# A minibinder against an HsdR N-terminal domain protein

A leucine stood out on one helix of the target, a hydrophobic side chain with lysines shortly before it and a glutamate and an arginine just after. The target was a type I restriction enzyme HsdR N-terminal domain-containing protein from Bacillota, possibly a single domain of it, and the binder was a helical minibinder of 71 residues.

Target sequence: NETGDIIDTLSGISLKDTPEERVRQRFIGILQTDYGYAKANIAREVPVQQGSKILLSTDEAEIRADIVVYANKKACLERDQGNILFVVECKKPTVTEGYTQLVSYINNTSAIGGVWTNGEGMYVYKKRNGGEIGLDEILTLPRY

Starting binder: QTAAEREAMIDRVFDLLDELDQGNEDAVAELKEIIRESKAPEDKARIRRILQNYNPYDPAIKDLLRLLAQQ

The two are predicted to dock like this:
């Protein structure tokens, strides 16, 4: 791309080329090519709500999940938090934080698990049974 | 308009987007008719969200969103 911009593989628009966006776009591709998730079920930069309107993290920043994989196309188009399979938290390569954000996304939605990645590492988690705090790490993301 | 009729209309919108994905451009004309017939603000808002999440940058979808805004 001559402009130095990065193309959003979901919408085809030009985005600012940043390390975090590179991680996000690469992982959207991996979900499709390596794990078989349909493009139509994947959304980028999705606001996460608690109840009717909770837009803030503990730091008063709006909570947005980097990548969300929905159960089906209808759920994706409606942004139906009751029909999310899992969420993905993307960080730039030098960052190792974000676990707490991922826990929040999983616990406020129907997601049964999630992925954390900074492009160098990839960790897959599942929701604990019985409402226990925290997540269990698992070996691999299920294929679709 | 009943709740059942509303959900049938929304289901039709999804079906038409599936047809558009398959290259059936005739789906755009029927989507326009659904938009013209939609009078309730909540129905318009729901259709707008669906279209925006589908592809707000596609020229055909931009035309549909413009039509929604003009009503």

Every structure and outcome here reflects a computed view of the interface, and none was measured in a lab. Each candidate carried one or more swaps in the binder and was compared with the parent, meaning the best design up to that point.

## Positions across the binder's helices and loop

As a result of p.Leu17Arg + p.Tyr57His, predicted affinity toward the target fell. The swaps put a charge in place of a leucine in helix 1 and a smaller ring in the loop. Neither the starting design nor this candidate could be placed reliably on the target, so no contact explained the loss, and neither swap could be singled out.

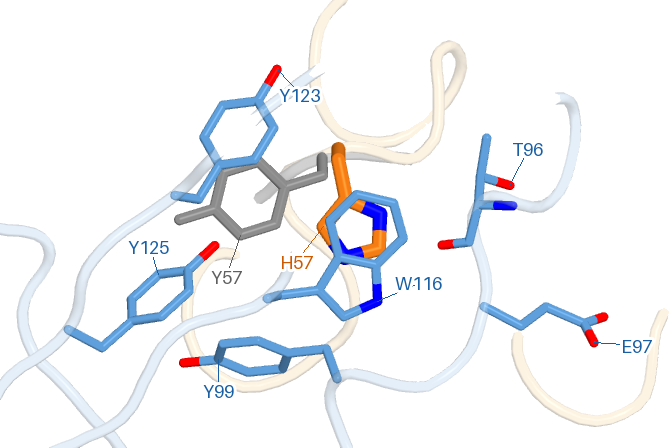
The p.Tyr57His swap, with the old binder laid onto the new pose, the old side chain gray, the new one orange and target residues including Glu97, Tyr99 and Trp116 blue. Each close-up shows one of several predicted models, with close polar atoms joined by dashes; a bond that most other predictions lack is treated as absent in the text.

In the p.Asp21Leu candidate, the modelled bond with the target was weaker than in the parent. A helix 1 carboxylate gave way to a hydrophobic side chain, but the binding position was uncertain both before and after.

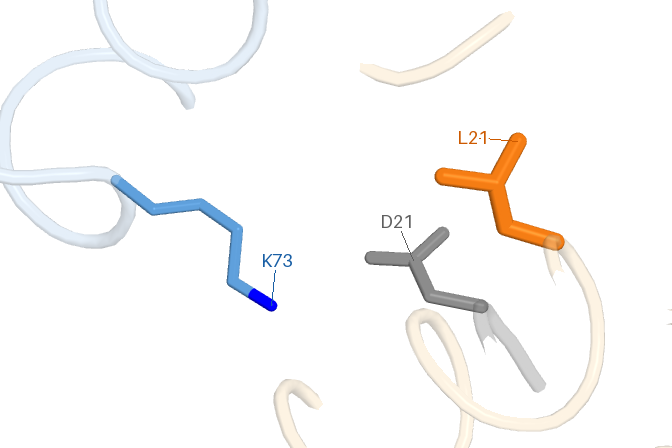
The p.Asp21Leu swap with target Lys73.

Grafting p.Leu17Gln onto the parent loosened its predicted grip. Again there was no dependable pose. Both polar replacements of Leu17 had appeared in poorer candidates, which suggested that this helix 1 position preferred a hydrophobic residue.

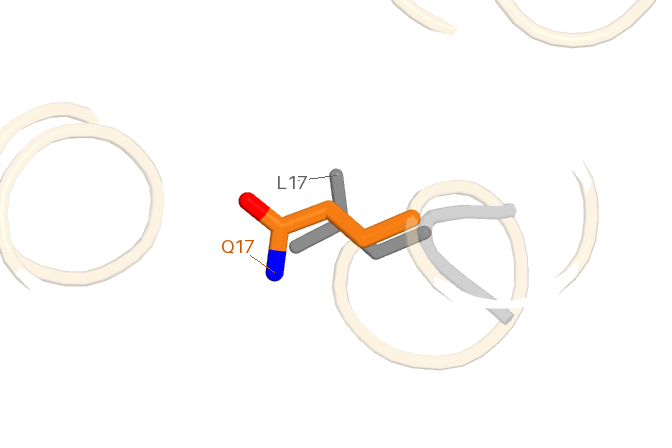
The p.Leu17Gln swap, with the old binder laid onto the new pose and no target residue near enough to draw.

With p.Phe14Glu + p.Arg49Met, computed affinity declined. Helix 1 traded an aromatic ring for an acid, and helix 3 gave up a positive charge. Placement stayed unresolved, and the two effects could not be separated.

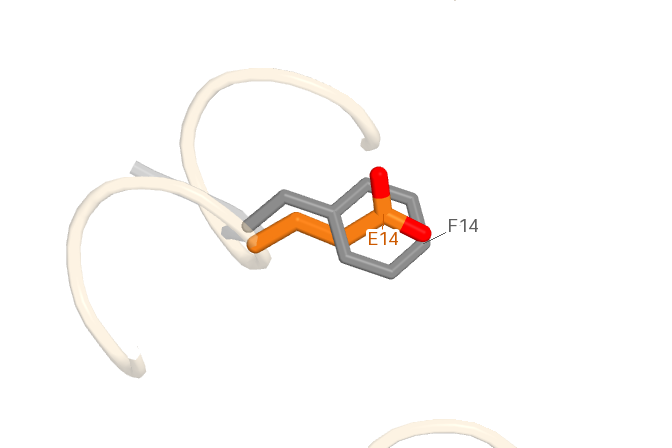
The p.Phe14Glu swap, with the old binder overlaid on the new pose and no target residue in range.

In the p.Lys62Gln candidate, binding was predicted to be about as strong as in the parent. Removing this helix 4 charge did nothing to settle the pose, and the swap was not kept.

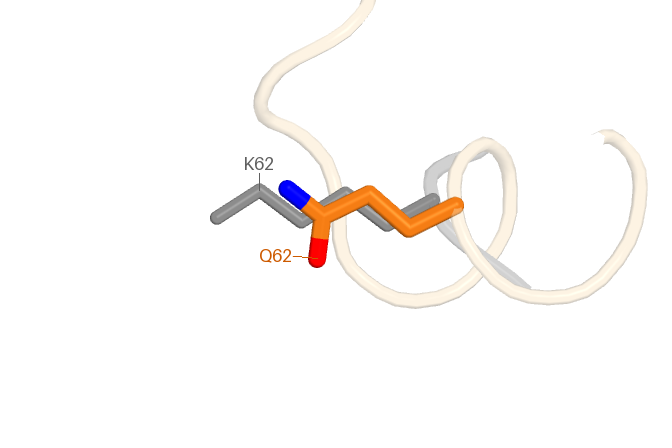
The p.Lys62Gln swap, with no target residue close enough to show.

Introducing p.Tyr54Val weakened the modelled hold on the target. Valine is smaller than tyrosine and less suited to a helix, either of which might have mattered in helix 3, but no trustworthy contacts were available to check.

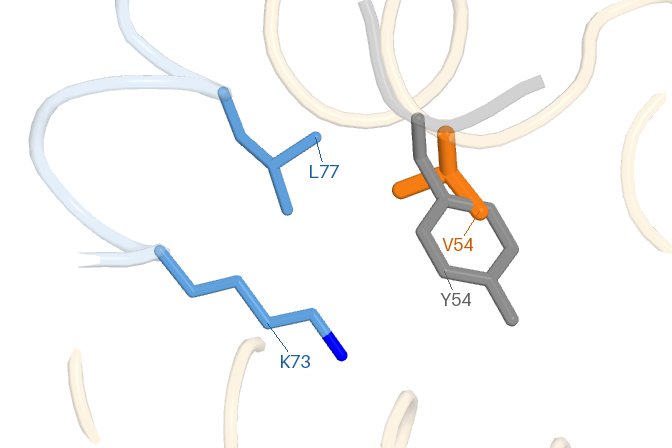
The p.Tyr54Val swap with target Lys73 and Leu77.

As a result of p.Arg46Tyr, expected affinity dropped. A flexible, positive side chain in helix 3 became a neutral aromatic one. Both poses were uncertain, leaving the cause open, and the starting design remained the parent.

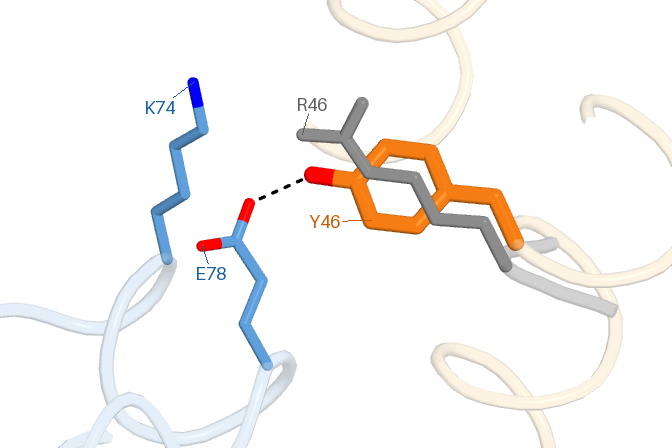
The p.Arg46Tyr swap with target Lys74 and Glu78.

In the p.Leu67Val candidate, the predicted bond was stronger than in the parent, and the swap was carried forward. The binder now took a credible position on the target, although Val67 in helix 4 made no lasting contact with it. The benefit was presumably indirect, perhaps through the way the binder's helices fitted together.

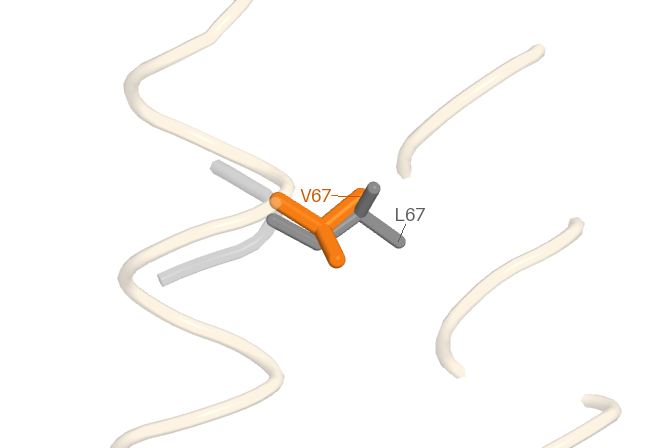
The p.Leu67Val swap, with no target residue within drawing distance.

## The face toward target Lys73, Leu77 and Glu78

Grafting p.Ile50Asn onto the new parent greatly loosened its predicted grip. Ile50 in helix 3 had rested against target Leu77 and Glu78, whereas the candidate had no reliable pose. A polar amide was probably a poor cover for the target's leucine, which offers no side-chain hydrogen bonds to replace those made with water.

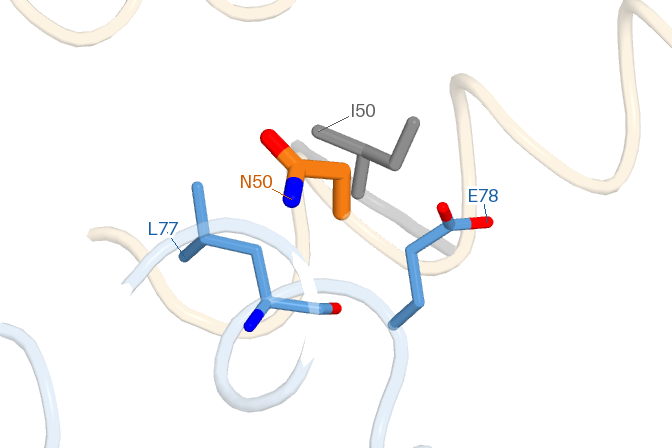
The p.Ile50Asn swap laid onto the parent's pose, with target Leu77 and Glu78.

With p.Asp21Lys, much of the computed affinity was lost. Asp21 in helix 1 had formed a salt bridge with target Lys73, and after the swap the binder's placement became uncertain. Setting one lysine opposite another likely turned attraction into repulsion.

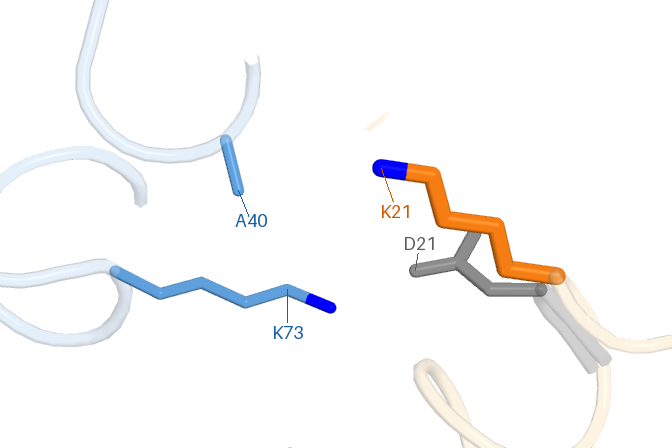
The p.Asp21Lys swap laid onto the parent's pose, with target Ala40 and Lys73.

In the p.Glu7Phe candidate, the modelled bond was far weaker than in the parent. Glu7 in helix 1 had no consistent target partner at this stage, so contacts did not explain why the pose became unreliable. Its negative charge may have helped at longer range, given the target's lysines.

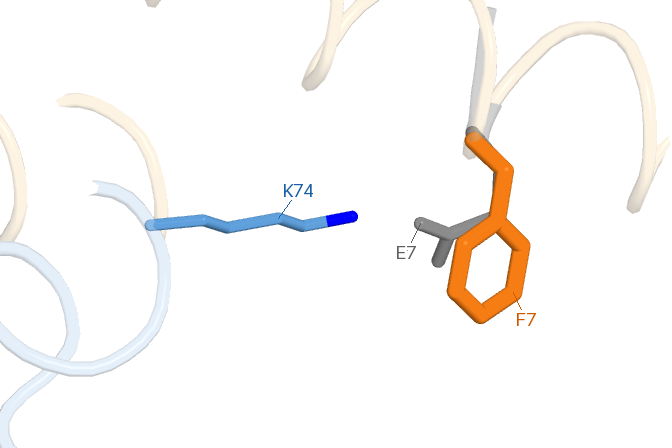
The p.Glu7Phe swap laid onto the parent's pose, with target Lys74.

Adding p.Ile50Tyr + p.Tyr57Val sharply weakened the expected hold. In the parent, Ile50 had met target Leu77 and Glu78, while Tyr57 in the loop lay against target Ser11 and Ile13. The candidate had no settled position. Tyrosine may have been too bulky at the first site, or valine too short at the second.

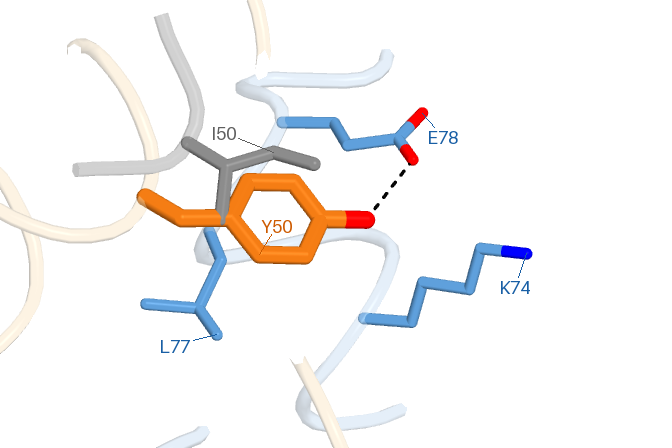
The p.Ile50Tyr swap with target Lys74, Leu77 and Glu78.

As a result of p.Phe14Tyr + p.Tyr57Gly, predicted affinity fell steeply. Phe14 in helix 1 had pressed against target Lys74, Leu77 and Glu78, where an added hydroxyl might have been hard to accommodate. Glycine meanwhile removed the ring that had reached target Ser11 and Ile13. Either swap could have cost the candidate its defined pose.

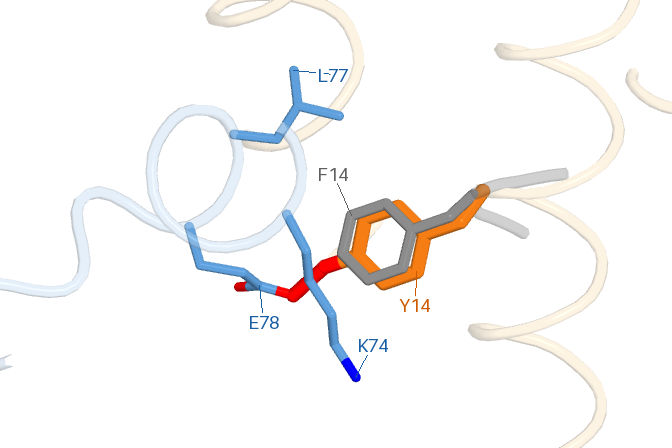
The p.Phe14Tyr swap with target Lys74, Leu77 and Glu78.

In the p.Asn53Trp + p.Tyr57Leu candidate, computed binding was far weaker than in the parent. Asn53 in helix 3 had hydrogen-bonded to the backbone of target Leu77 and nestled against that residue and Arg79. Tryptophan seemed unlikely to reproduce the small amide's fit, and no convincing pose remained. Tyr57 had never been changed alone, however, so its share of these losses stayed unknown.

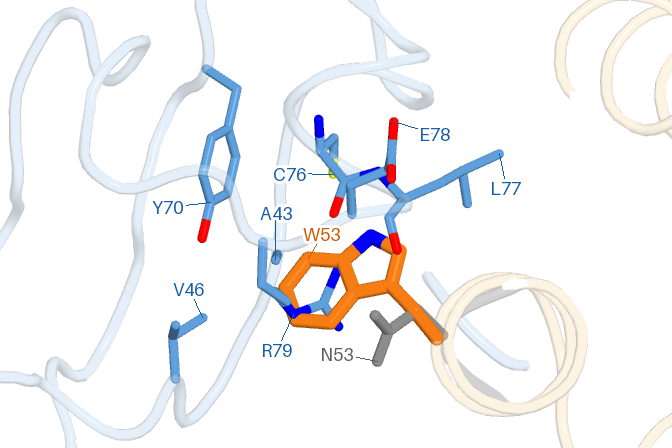
The p.Asn53Trp swap laid onto the parent's pose, with target residues including Cys76, Leu77, Glu78 and Arg79.

Grafting p.Asp18Arg onto the parent loosened its modelled grip severely. Asp18 in helix 1 had been salt-bridged to target Lys73, and the arginine version could not be placed with confidence. As at position 21, a positive charge facing that lysine was the likely problem.

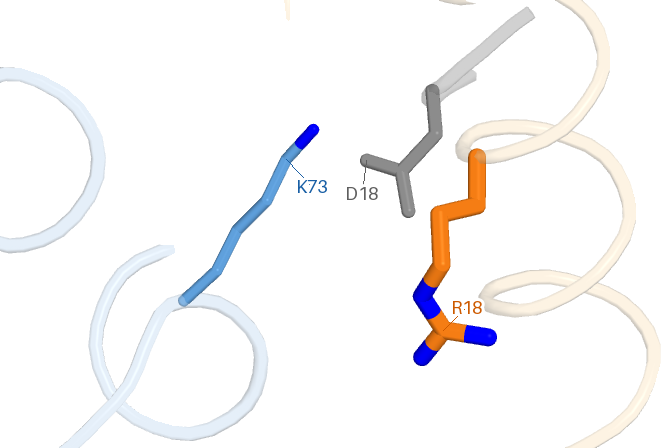
The p.Asp18Arg swap with target Lys73.

## Along helix 1 and out to the loop

With p.Ala3Pro, predicted affinity was essentially neither gained nor lost. Neither residue engaged the target steadily from the start of helix 1, where proline is usually easier to tolerate than in mid-helix. Binder Asn55 picked up a hydrogen bond to the backbone of target Ser11, but without clear benefit, and the parent was retained.

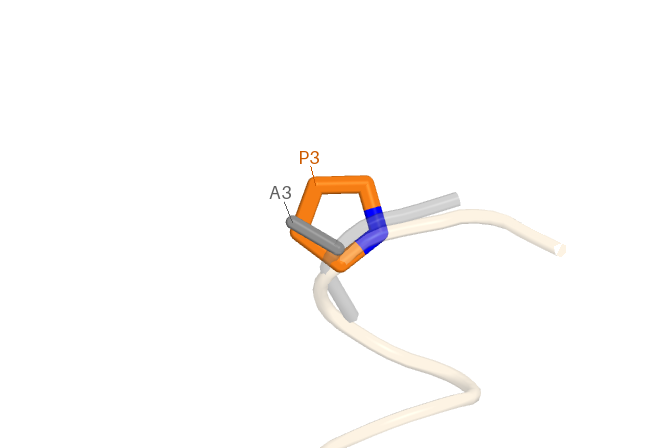
The p.Ala3Pro swap, with no target residue near enough to appear.

In the p.Phe14Val + p.Pro56Lys candidate, the predicted bond was far stronger than in the parent, and both swaps were carried forward. Where Phe14 had touched target Lys74, Leu77 and Glu78, Val14 touched Lys73, Lys74 and Leu77. Loop position 56 had no persistent target contact as either proline or lysine. Elsewhere, binder Asp18 came to lie against target Lys73, Asp21 lost its salt bridge to that lysine, and Asn55 settled against target Ser11 with a hydrogen bond to its backbone.

The smaller valine may have let helix 1 seat differently, or removing proline may have freed the loop. Neither swap was tested alone, so the gain belonged to the pair.

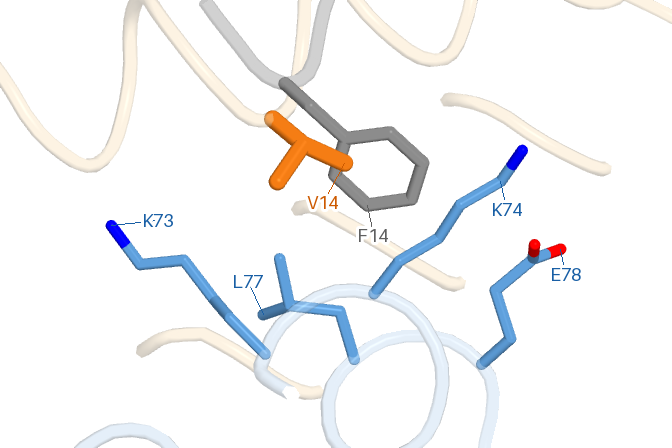
The p.Phe14Val swap with target Lys73, Lys74, Leu77 and Glu78.

Introducing p.Glu7Arg loosened the computed grip. In this parent Glu7 formed a salt bridge with target Lys74, while Arg7 found no stable partner. Together with the earlier phenylalanine result, this suggested that the position was best left acidic.

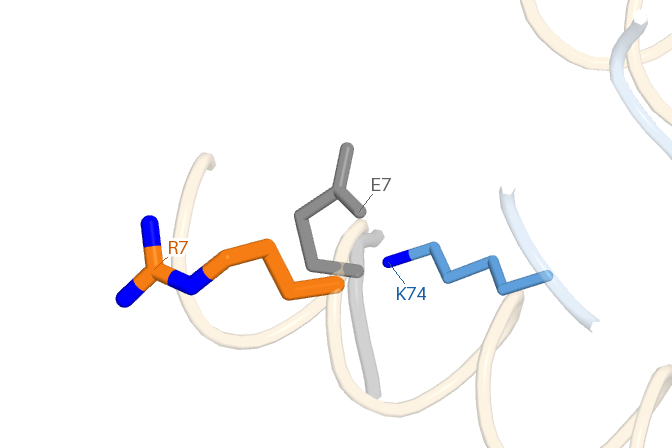
The p.Glu7Arg swap with target Lys74.

As a result of p.Leu17Ile, predicted affinity was gained, and the swap was kept. Leu17 had only grazed target Leu77, whereas Ile17 packed against it. Isoleucine has the same size but branches nearer the backbone, so it probably improved the fit while preserving the hydrophobic character that arginine and glutamine had lacked.

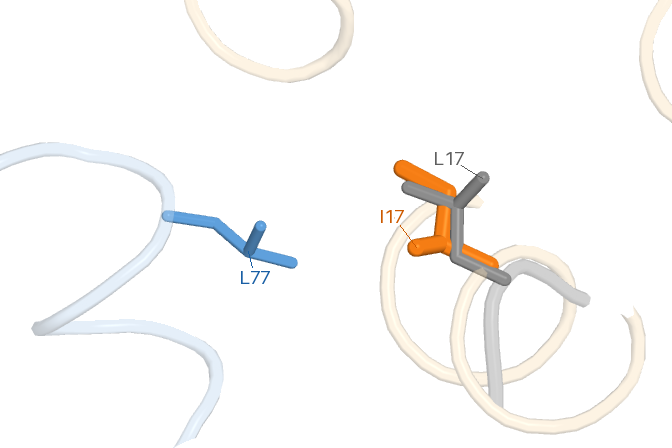
The p.Leu17Ile swap with target Leu77.

## The interface as a whole

The best design combined p.Phe14Val + p.Leu17Ile + p.Pro56Lys + p.Leu67Val. It was predicted to bind far better than the starting design, and its interface was modelled with confidence.

Final binder: QTAAEREAMIDRVVDLIDELDQGNEDAVAELKEIIRESKAPEDKARIRRILQNYNKYDPAIKDLLRVLAQQ

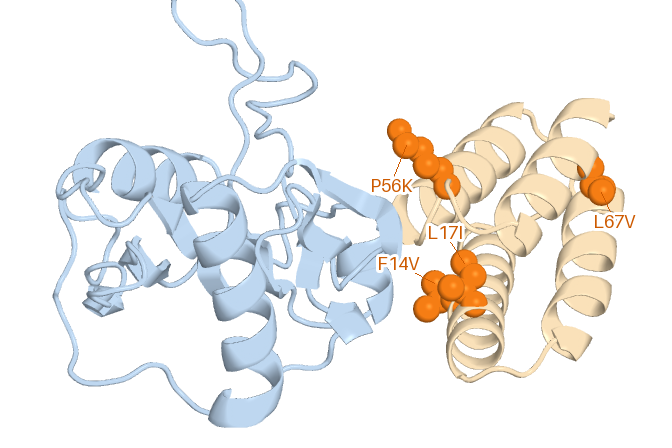
The final complex, with the target pale blue, the binder pale orange and side chains that differ from the start as orange spheres.

The predictions favored a hydrophobic cradle for target Leu77, built from binder Val14, Ile17, Ile50 and Tyr54. Branched aliphatic side chains suited positions 14, 17 and 50, although valine at 14 was only tested alongside Lys56. At position 54, tyrosine fared better than valine. Asn53 supplied a compact polar edge, hydrogen-bonding to the backbone of target Leu77 and, through its own backbone, to target Arg79. In the loop, Asn55 met target Ser11 and Tyr57 covered target Ile13, though neither position was tested in isolation.

Around that patch, the predictions favored complementary charge. Binder Glu7 and Asp11 paired with target Lys74, Asp15 and Asp18 with target Lys73, and Arg46 with target Glu78. The match was imperfect, since Glu7 also lay near target Glu78 and Arg46 near target Lys74. Valine at 67 helped without steady contact of its own.

The computed outcomes argued against polar replacements at positions 17 and 50, and against giving up the acids at 7, 18 and 21 or the arginine at 46. Larger rings at 14, 50 and 53 also looked unfavorable, though that evidence came only from paired swaps. Overall, the predictions favored a binder that enclosed the target's leucine snugly and turned an acidic helix face toward the neighbouring lysines.